# Side-chain swaps at a minibinder interface with an MFS transporter permease

The binder covered a surface of strands, loops and a helix on an MFS transporter permease from Desulfobacterales, where hydrophobic side chains lay beside polar and charged ones. The sequence used may represent one domain of the protein.

Target sequence: MKEIVIKKEDAVFWMDQSGCWRNSSGKFRKKKVIDLFHQSIAKDDDGYFIAQVRDGILEKVYFRVEDTAFFVFEVLINDDIILTLNTGKLLALDPGNLYVRDDHLYLDHENERIKFSERAMMQISSIIEEEGDHLVIYVRGNAFPIPEAPSSATAQETTDHFYQPS

Starting 73-residue minibinder: MSEKEKKQFNEFIELLRKKGFKIEPGEDVEDLKMIFVLVAENPELFGFLEKIYTDEKGKKIFKILKEFIEKLQ

Co-folded model of the target and the binder:
């Protein structure tokens, strides 16, 4: 398949640390554009890009991220805890995959680091409690610890490190 | 936005107003500015962004934008 590629160093838009798309004119504002960009996110060995196939041509436009490309935008707390990602995908919460870094809540899922937006953090906070020196999330009456990861400035990358601070 | 891009965008807005489009200051202008910068700097995004313009007014504005940007190339 023929490809058209815009390399990362030539990219003119990016995902900021809060889950907003940005370019030189500021924050993207038009919902249809924002939704289209979020739902078009893909990844390969060279990084994150938005992609579409048009007339048999794969168009890839790489972008940079300030922190993560994927976010939890909404939390619904009913019988199950259902997360809505920035892509529109629904995901059931697995509390064993949660961690905190630099006062932000993250979830590991399918080799992706997913950051809770400020809104999503506010929504889930009703079931998170501070117990001693750590946080605990209560799901269906069961308590699950939420570990703290080392700061990104001091973190060491190791296999299986994300759930156990040094 | 470069000073060149600001001038070009203002020219585009004036073109739309001459053609009788009502372009309200504020949100409408800022939405068009965002899209203008995207396609001026990445013309291949025209195909990607075309999907969001479904009404006749929006399609006409987007067509005029495409022609405007192509003349700058």
């Amino acid at each position: 398949m023929k490809e058209i590629v815009i390399k990362k160093e030539d990219a003119v838009f990016w995902m900021d640390q809060s889950g907003c798309w940005r370019n030189s004119s500021g924050k993207f504002r038009k919902k249809k554009v924002i939704d289209l960009f979020h739902q078009s996110i893909a990844k390969d060995d060279d990084g994150y890009f938005i992609a579409q196939v048009r007339d048999g041509i794969l168009e890839k436009v790489y972008f940079r991220v300030e922190d993560t490309a994927f976010f939890v935008f909404e939390v619904l707390i009913n019988d199950d805890i259902i997360l809505t990602l920035n892509t529109g995908k629904l995901l059931a919460l697995d509390p064993g995959n949660l961690y905190v870094r630099d006062d932000h809540l993250y979830l590991d899922h399918e080799n992706e680091r997913i950051k809770f937006s400020e809104r999503a953090m506010m929504q889930i906070s009703s079931i998170i409690e501070e117990e001693g020196d750590h946080l605990v999330i209560y799901v269906r009456g069961n308590a699950f610890p939420i570990p703290e990861a080392p700061s990104s400035a001091t973190a060491q990358e190791t296999t299986d490190h994300f759930y156990q601070p040094s | 936005m470069s000073e060149k891009e600001k001038k070009q965008f203002n020219e585009f807005i004036e073109l739309l107003r001459k053609k009788g489009f009502k372009i309200e200051p504020g949100e409408d202008v800022e939405d068009l500015k965002m899209i203008f910068v995207l396609v001026a700097e990445n013309p291949e995004l025209f195909g990607f962004l075309e999907k969001i313009y479904t009404d006749e007014k929006g399609k006409k504005i987007f067509k005029i934008l495409k022609e405007f940007i192509e003349k700058l190339q």

All structures and binding outcomes were computed, and none was measured. Each trial applied one or two swaps to the incumbent, the best design up to that point.

## The faces of binder helices 2 and 3

Trial 1 swapped Leu38 to Met in helix 2 and was predicted to come out about level with the incumbent, which was retained. Leucine lay against target Phe13 and Phe28, whereas methionine met Phe28 and Phe37. This aromatic patch apparently accepted either hydrophobic side chain.

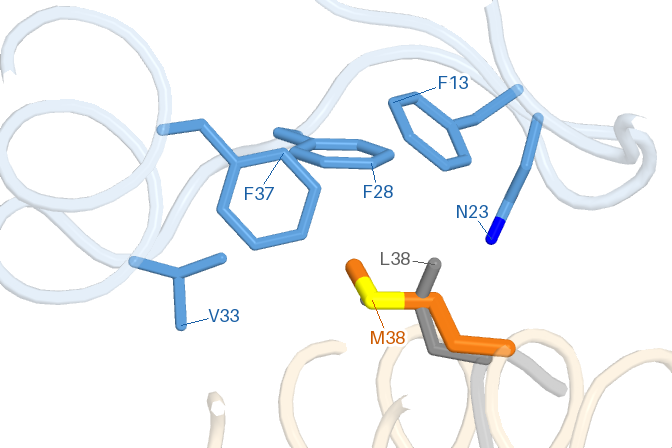
Leu38 to Met near target Phe13, Phe28 and Phe37, with the old side chain gray, the new one orange and target residues blue. Only one of the repeated predictions is pictured each time, with dashes for its possible hydrogen bonds; the text counts only contacts that most of the models share.

In trial 2, Asp31 to Thr in helix 2 and Ile52 to Val in helix 3 gave a tighter predicted binder, and both were carried forward. Position 31 still touched target Lys30, and position 52 kept target Lys30, Lys32, Val33 and Leu36. Elsewhere, binder Glu27 gained a salt bridge to target Arg29, which may have helped, but neither swap could be credited alone.

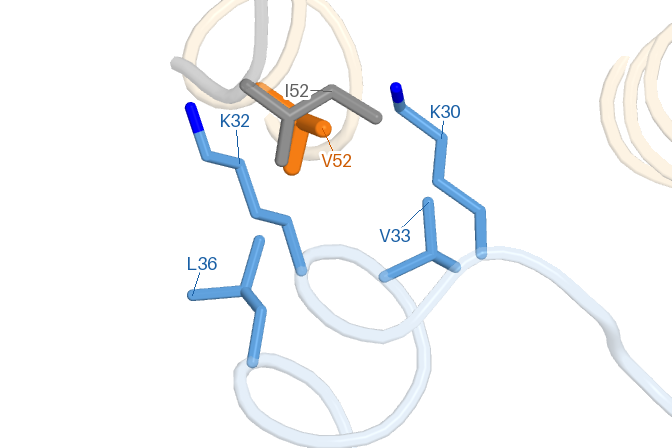
Ile52 to Val among target Lys30, Lys32, Val33 and Leu36.

Applied in trial 3, Glu41 to Ala in helix 2 and Lys51 to Leu in helix 3 strongly disfavored predicted binding. Glu41 had touched target Val12 and hydrogen-bonded to target Ser24, while Lys51 only grazed target Gln52. The variant could not be placed reliably, possibly because alanine lacked the reach and polarity of glutamate.

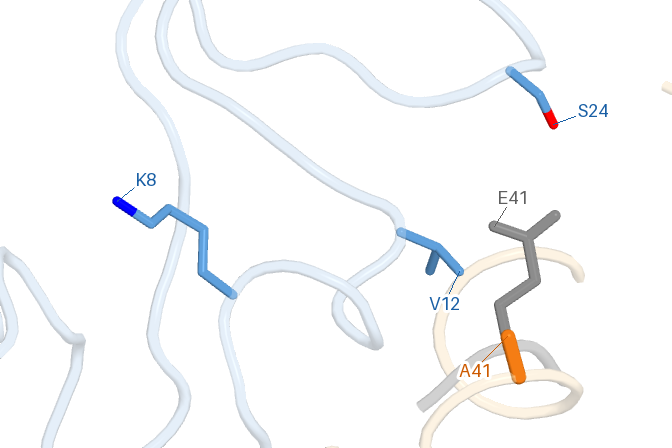
Glu41 to Ala near target Lys8, Val12 and Ser24.

In trial 4, Gly47 to Asn in helix 3 with Ile69 to Val in helix 4 was beneficial for modelled binding, and both entered the incumbent. Glycine had scarcely reached target Gln52 and Arg54, whereas asparagine rested against Arg54. Position 69 made no consistent target contact in either form, so Asn47 offered the more direct explanation, though it was not isolated.

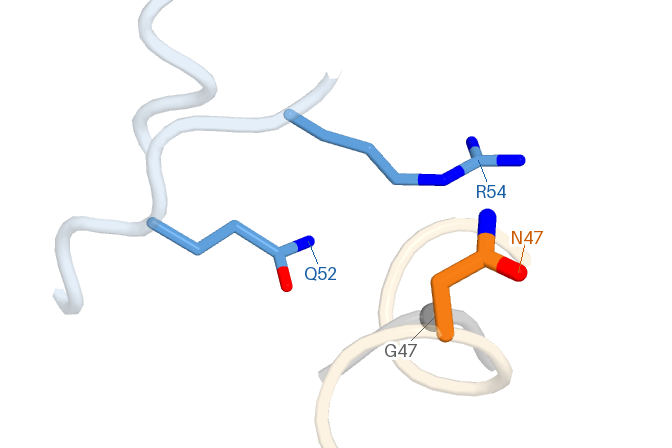
Gly47 to Asn beside target Gln52 and Arg54.

Trial 5 combined Glu27 to Lys and Val37 to Glu in helix 2, and was predicted to bind far worse than the incumbent. No dependable binding mode emerged. The first swap reversed the charge facing target Arg29, and the second put a carboxylate where valine had met target Asn23 and Ser25. This trial could not separate their effects.

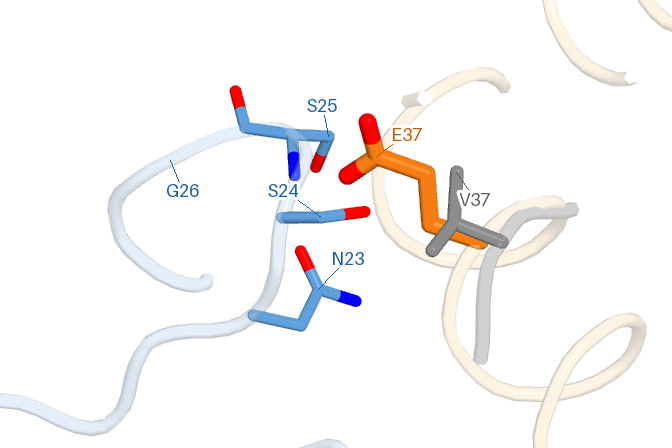
Val37 to Glu, overlaid on the earlier pose, near target Asn23, Ser24 and Ser25.

## The binder N-terminus and the aromatic patch

Trial 6 swapped Met1 to Gln and was expected to fall far behind the incumbent. The terminal methionine had rested on target Ser25 and shared a backbone hydrogen bond with target Ser24, but glutamine merely brushed them. The more polar side chain may have preferred solvent, releasing the terminus from this loop.

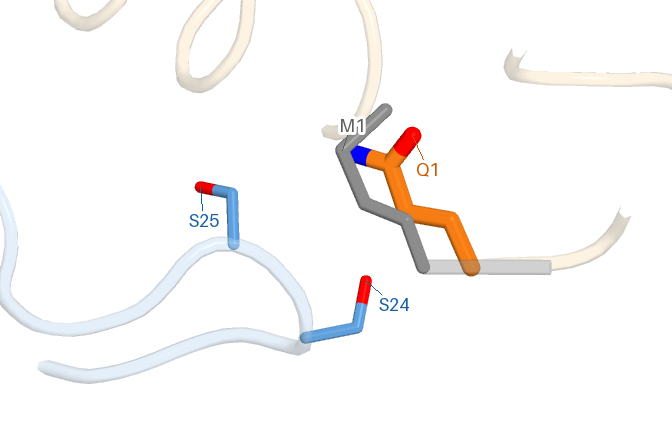
Met1 to Gln beside target Ser24 and Ser25.

In trial 7, Leu38 to Gln with Glu41 to Gln gave a much looser predicted binder, with no well-defined placement. Leu38 had contacted target Phe13, Phe28 and Phe37, and Glu41 had touched target Val12. Burying an amide among aromatic rings was a plausible cost, although the lost charge could also have mattered.

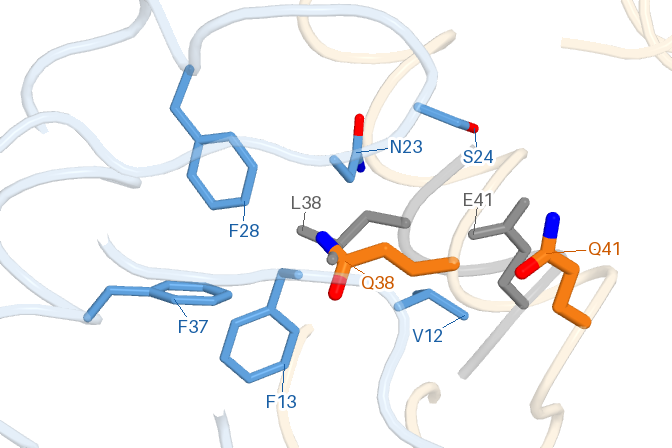
Leu38 to Gln and Glu41 to Gln near target Val12, Phe13, Phe28 and Phe37.

Applied in trial 8, Glu30 to Val in helix 2 and Phe48 to Leu in helix 3 heavily disfavored computed binding. Leucine kept target Leu36, Phe37 and Gln52 but missed Ser40 and Ile50, suggesting an underfilled pocket. Val30 still touched target Arg29 but no longer complemented its charge, so either swap might have contributed.

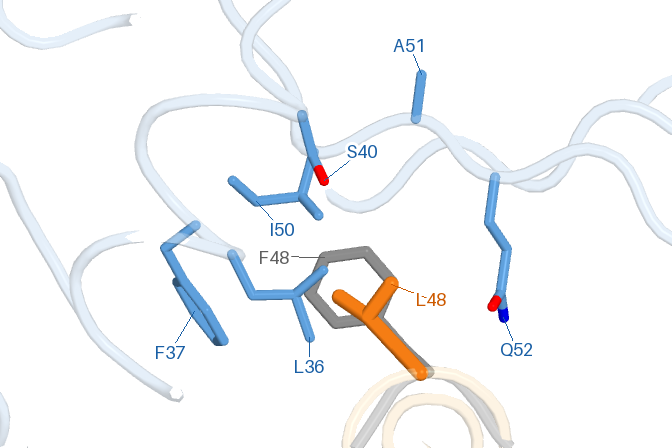
Phe48 to Leu among target Leu36, Phe37, Ser40, Ile50 and Gln52.

In trial 9, Lys33 to Phe in helix 2 with Leu49 to Glu in helix 3 was severely detrimental to predicted binding, and no reliable complex emerged. Lys33 had adjoined target Ser25, and Leu49 had covered target Val33 and Phe37. A charge on that nonpolar surface was probably costly, though its share was unresolved.

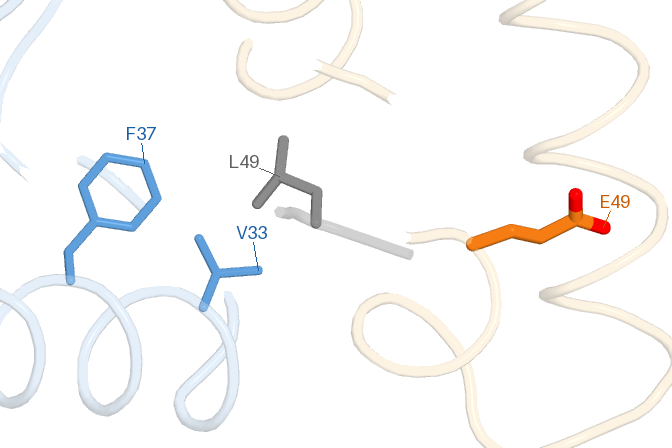
Leu49 to Glu, overlaid on the earlier pose, beside target Val33 and Phe37.

## The target's Arg29 loop and adjoining helix

Trial 10 paired Glu27 to His with Glu30 to Leu and was modelled as binding far worse than the incumbent. Both glutamates had contacted target Arg29, Glu27 through a salt bridge. The variant's placement was uncertain, consistent with a need for some negative charge beside this basic loop.

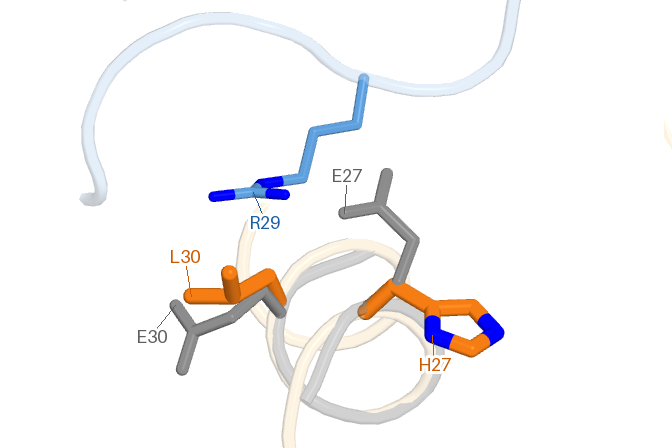
Glu27 to His and Glu30 to Leu, overlaid on the earlier pose, beside target Arg29.

Trial 11, Glu30 to Val with Val52 to Asn, came out far behind the incumbent in the predictions. The binder had no settled position on the target. It had lost an acid beside target Arg29 and gained a polar group where valine met target Val33 and Leu36, both plausible penalties.

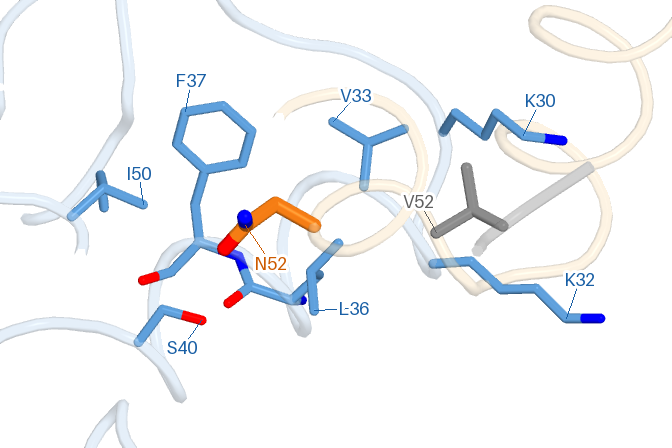
Val52 to Asn, overlaid on the earlier pose, near target Lys30, Lys32, Val33 and Leu36.

In trial 12, Met1 to Lys and Phe48 to Tyr were expected to make a much looser binder. Tyrosine kept the ring's packing partners and added hydrogen bonds to target Ser40 and the backbone of Leu36. Lys1, however, lost hold of target Ser24 and Ser25. As trial 6 suggested, the terminal swap might have sufficed, leaving the effect of tyrosine unknown.

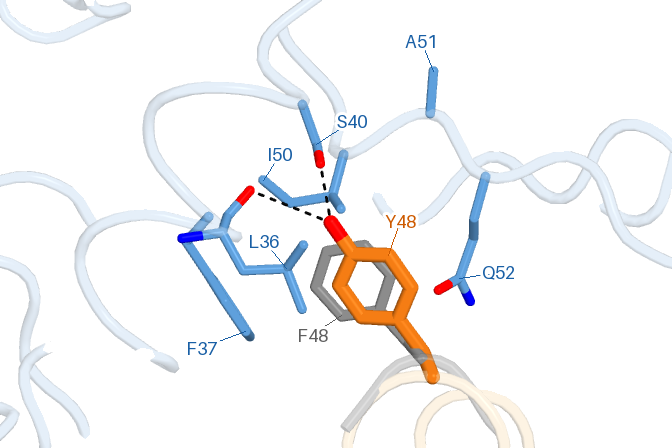
Phe48 to Tyr among target Leu36, Phe37, Ser40, Ile50 and Gln52.

Applied alone in trial 13, Met34 to Glu in helix 2 disfavored predicted binding. Methionine had lain against target Phe28 and Arg29. Glutamate kept both and hydrogen-bonded to the target backbone at Arg29 and Lys30, but the binder shifted and its Met1 contacts disappeared. The new bonds apparently did not repay the displacement and the loss of a hydrophobic side chain.

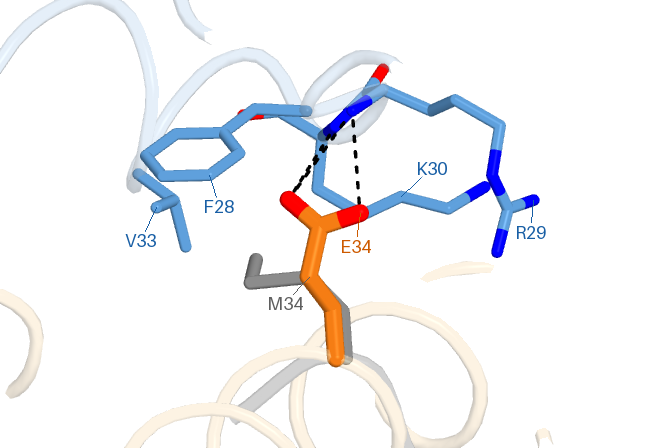
Met34 to Glu, with the old binder overlaid on the new pose, near target Phe28, Arg29 and Lys30.

## The target strands and flanking surfaces

In trial 14, Met1 to Asn with Asn47 to Glu was strongly detrimental to computed binding. Glu47 stayed against target Arg54 and added a salt bridge, while Asn1 no longer held target Ser24 and Ser25. Any benefit from the charge pair may have been outweighed by the released terminus.

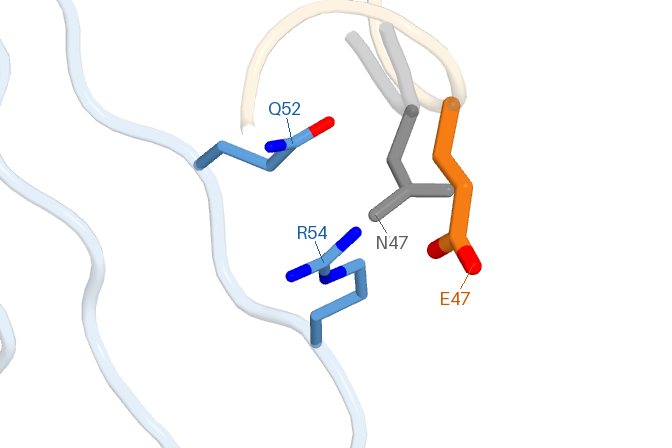
Asn47 to Glu beside target Gln52 and Arg54.

Trial 15 swapped Phe48 to Trp and was predicted to bind far worse than the incumbent. Tryptophan reached target Ala51 but lost Phe37 and the backbone hydrogen bond to Gln52. Binder Leu49 also left target Phe37, suggesting that the larger ring disturbed neighboring packing.

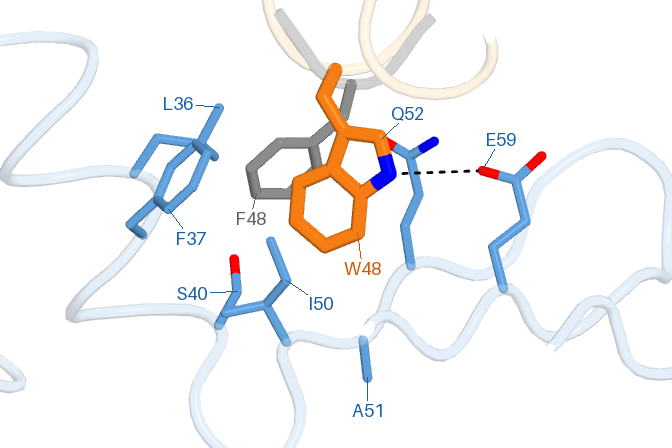
Phe48 to Trp among target Leu36, Phe37, Ile50, Ala51 and Gln52.

Trial 16, Glu30 to Leu with Leu49 to Phe, was expected to finish far behind the incumbent. Position 30 kept target Arg29, and position 49 kept target Val33 and Phe37, but other contacts rearranged, with binder Val52 leaving target Leu36. Either the lost charge or the added bulk could have been responsible.

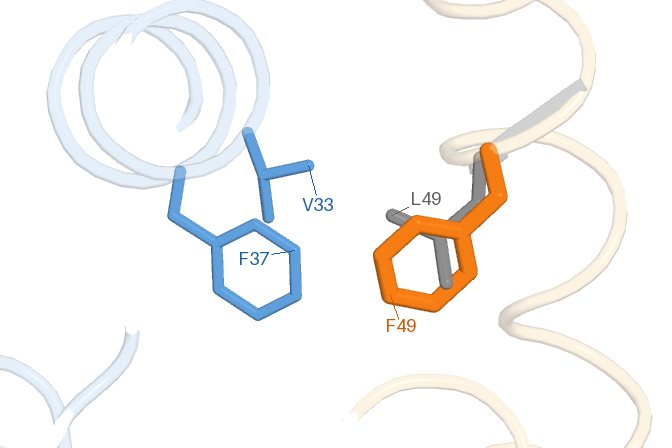
Leu49 to Phe beside target Val33 and Phe37.

In trial 17, Glu44 to Ile in helix 3 gave a tighter predicted binder, which became the incumbent. Glutamate had rested on target Ile6, whereas isoleucine spanned Ile4, Ile6 and Glu59. A branched hydrophobe probably suited these strand residues and avoided repulsion from their carboxylate. Binder Asn47 gained hydrogen bonds to target Gln52 and Glu59, although binder Phe48 left target Leu36 and Phe37.

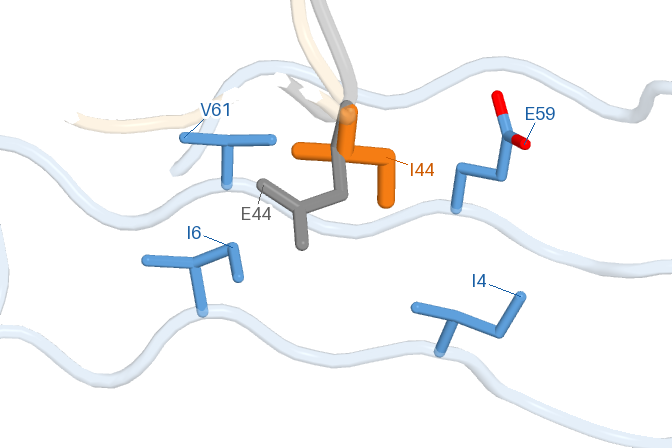
Glu44 to Ile near target Ile4, Ile6, Glu59 and Val61.

Applied in trial 18, Met34 to Lys and Phe48 to Ala sharply disfavored modelled binding, leaving no trustworthy placement. Met34 had covered target Phe28 and Arg29, and Phe48 had met target strand residues including Ile50 and Val61. A positive charge beside arginine and an emptied pocket were both likely liabilities.

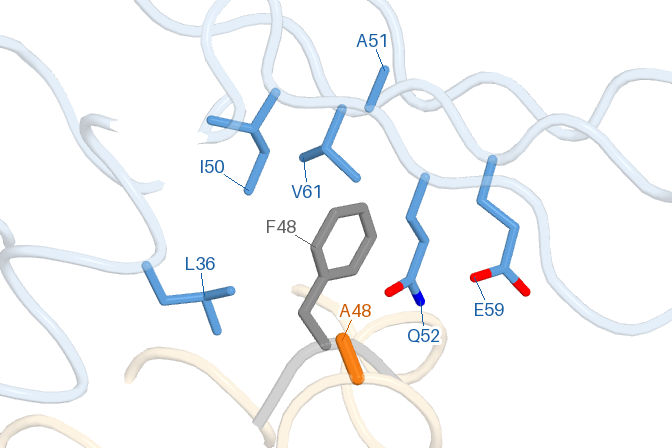
Phe48 to Ala, overlaid on the earlier pose, near target Ile50, Ala51, Gln52, Glu59 and Val61.

In trial 19, Glu27 to Lys alone was roughly neutral for predicted binding, and the incumbent was retained. Lysine lost the salt bridge to target Arg29 and found no lasting partner, so that bridge appeared dispensable. This pointed to Val37 to Glu as the likelier cause in trial 5, although the two backgrounds differed at binder position 44.

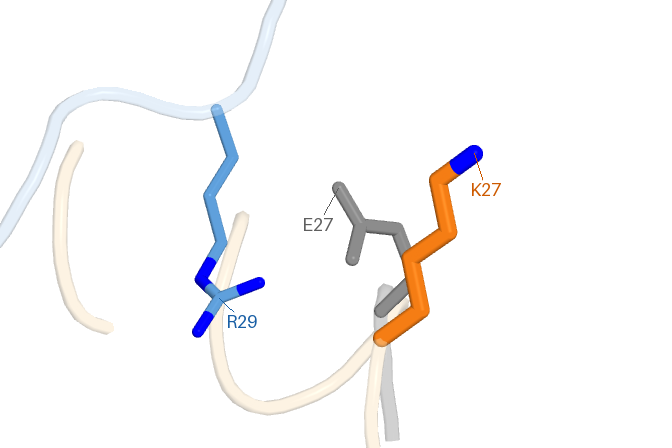
Glu27 to Lys beside target Arg29.

## The whole interface

The best design carried Asp31 to Thr, Glu44 to Ile, Gly47 to Asn, Ile52 to Val and Ile69 to Val. Its interface was confidently modelled, and it was predicted to bind far better than the starting design.

Final sequence: MSEKEKKQFNEFIELLRKKGFKIEPGEDVETLKMIFVLVAENPILFNFLEKVYTDEKGKKIFKILKEFVEKLQ

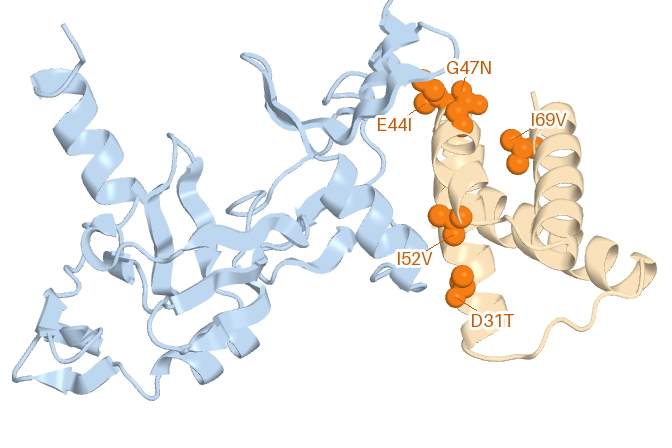
The final complex, with the target pale blue, the binder pale orange and side chains that differ from the start shown as orange spheres.

The predictions favored a hydrophobic binding face with closely fitted side chains. Binder Met34 and Leu38 covered target Phe28, with methionine also tolerated at 38, while binder Ile44 and Phe48 engaged the target strands. Binder Leu49 and Val52 met the target helix, although the evidence for them came from paired swaps. At the edges, the favored designs kept binder Met1 against target Ser24 and Ser25, binder Val37 against target Asn23, and binder Asn47 beside target Arg54 and Glu59. They also retained binder Glu30 and Glu41, neither of which was tested alone.

The predictions argued against polar or charged replacements at binder position 1 or on the hydrophobic face, and against enlarging Phe48 to tryptophan. Smaller residues at 48 also fared poorly, though only in combinations. An added hydrogen bond or salt bridge was no assurance of better predicted binding when established packing was lost elsewhere.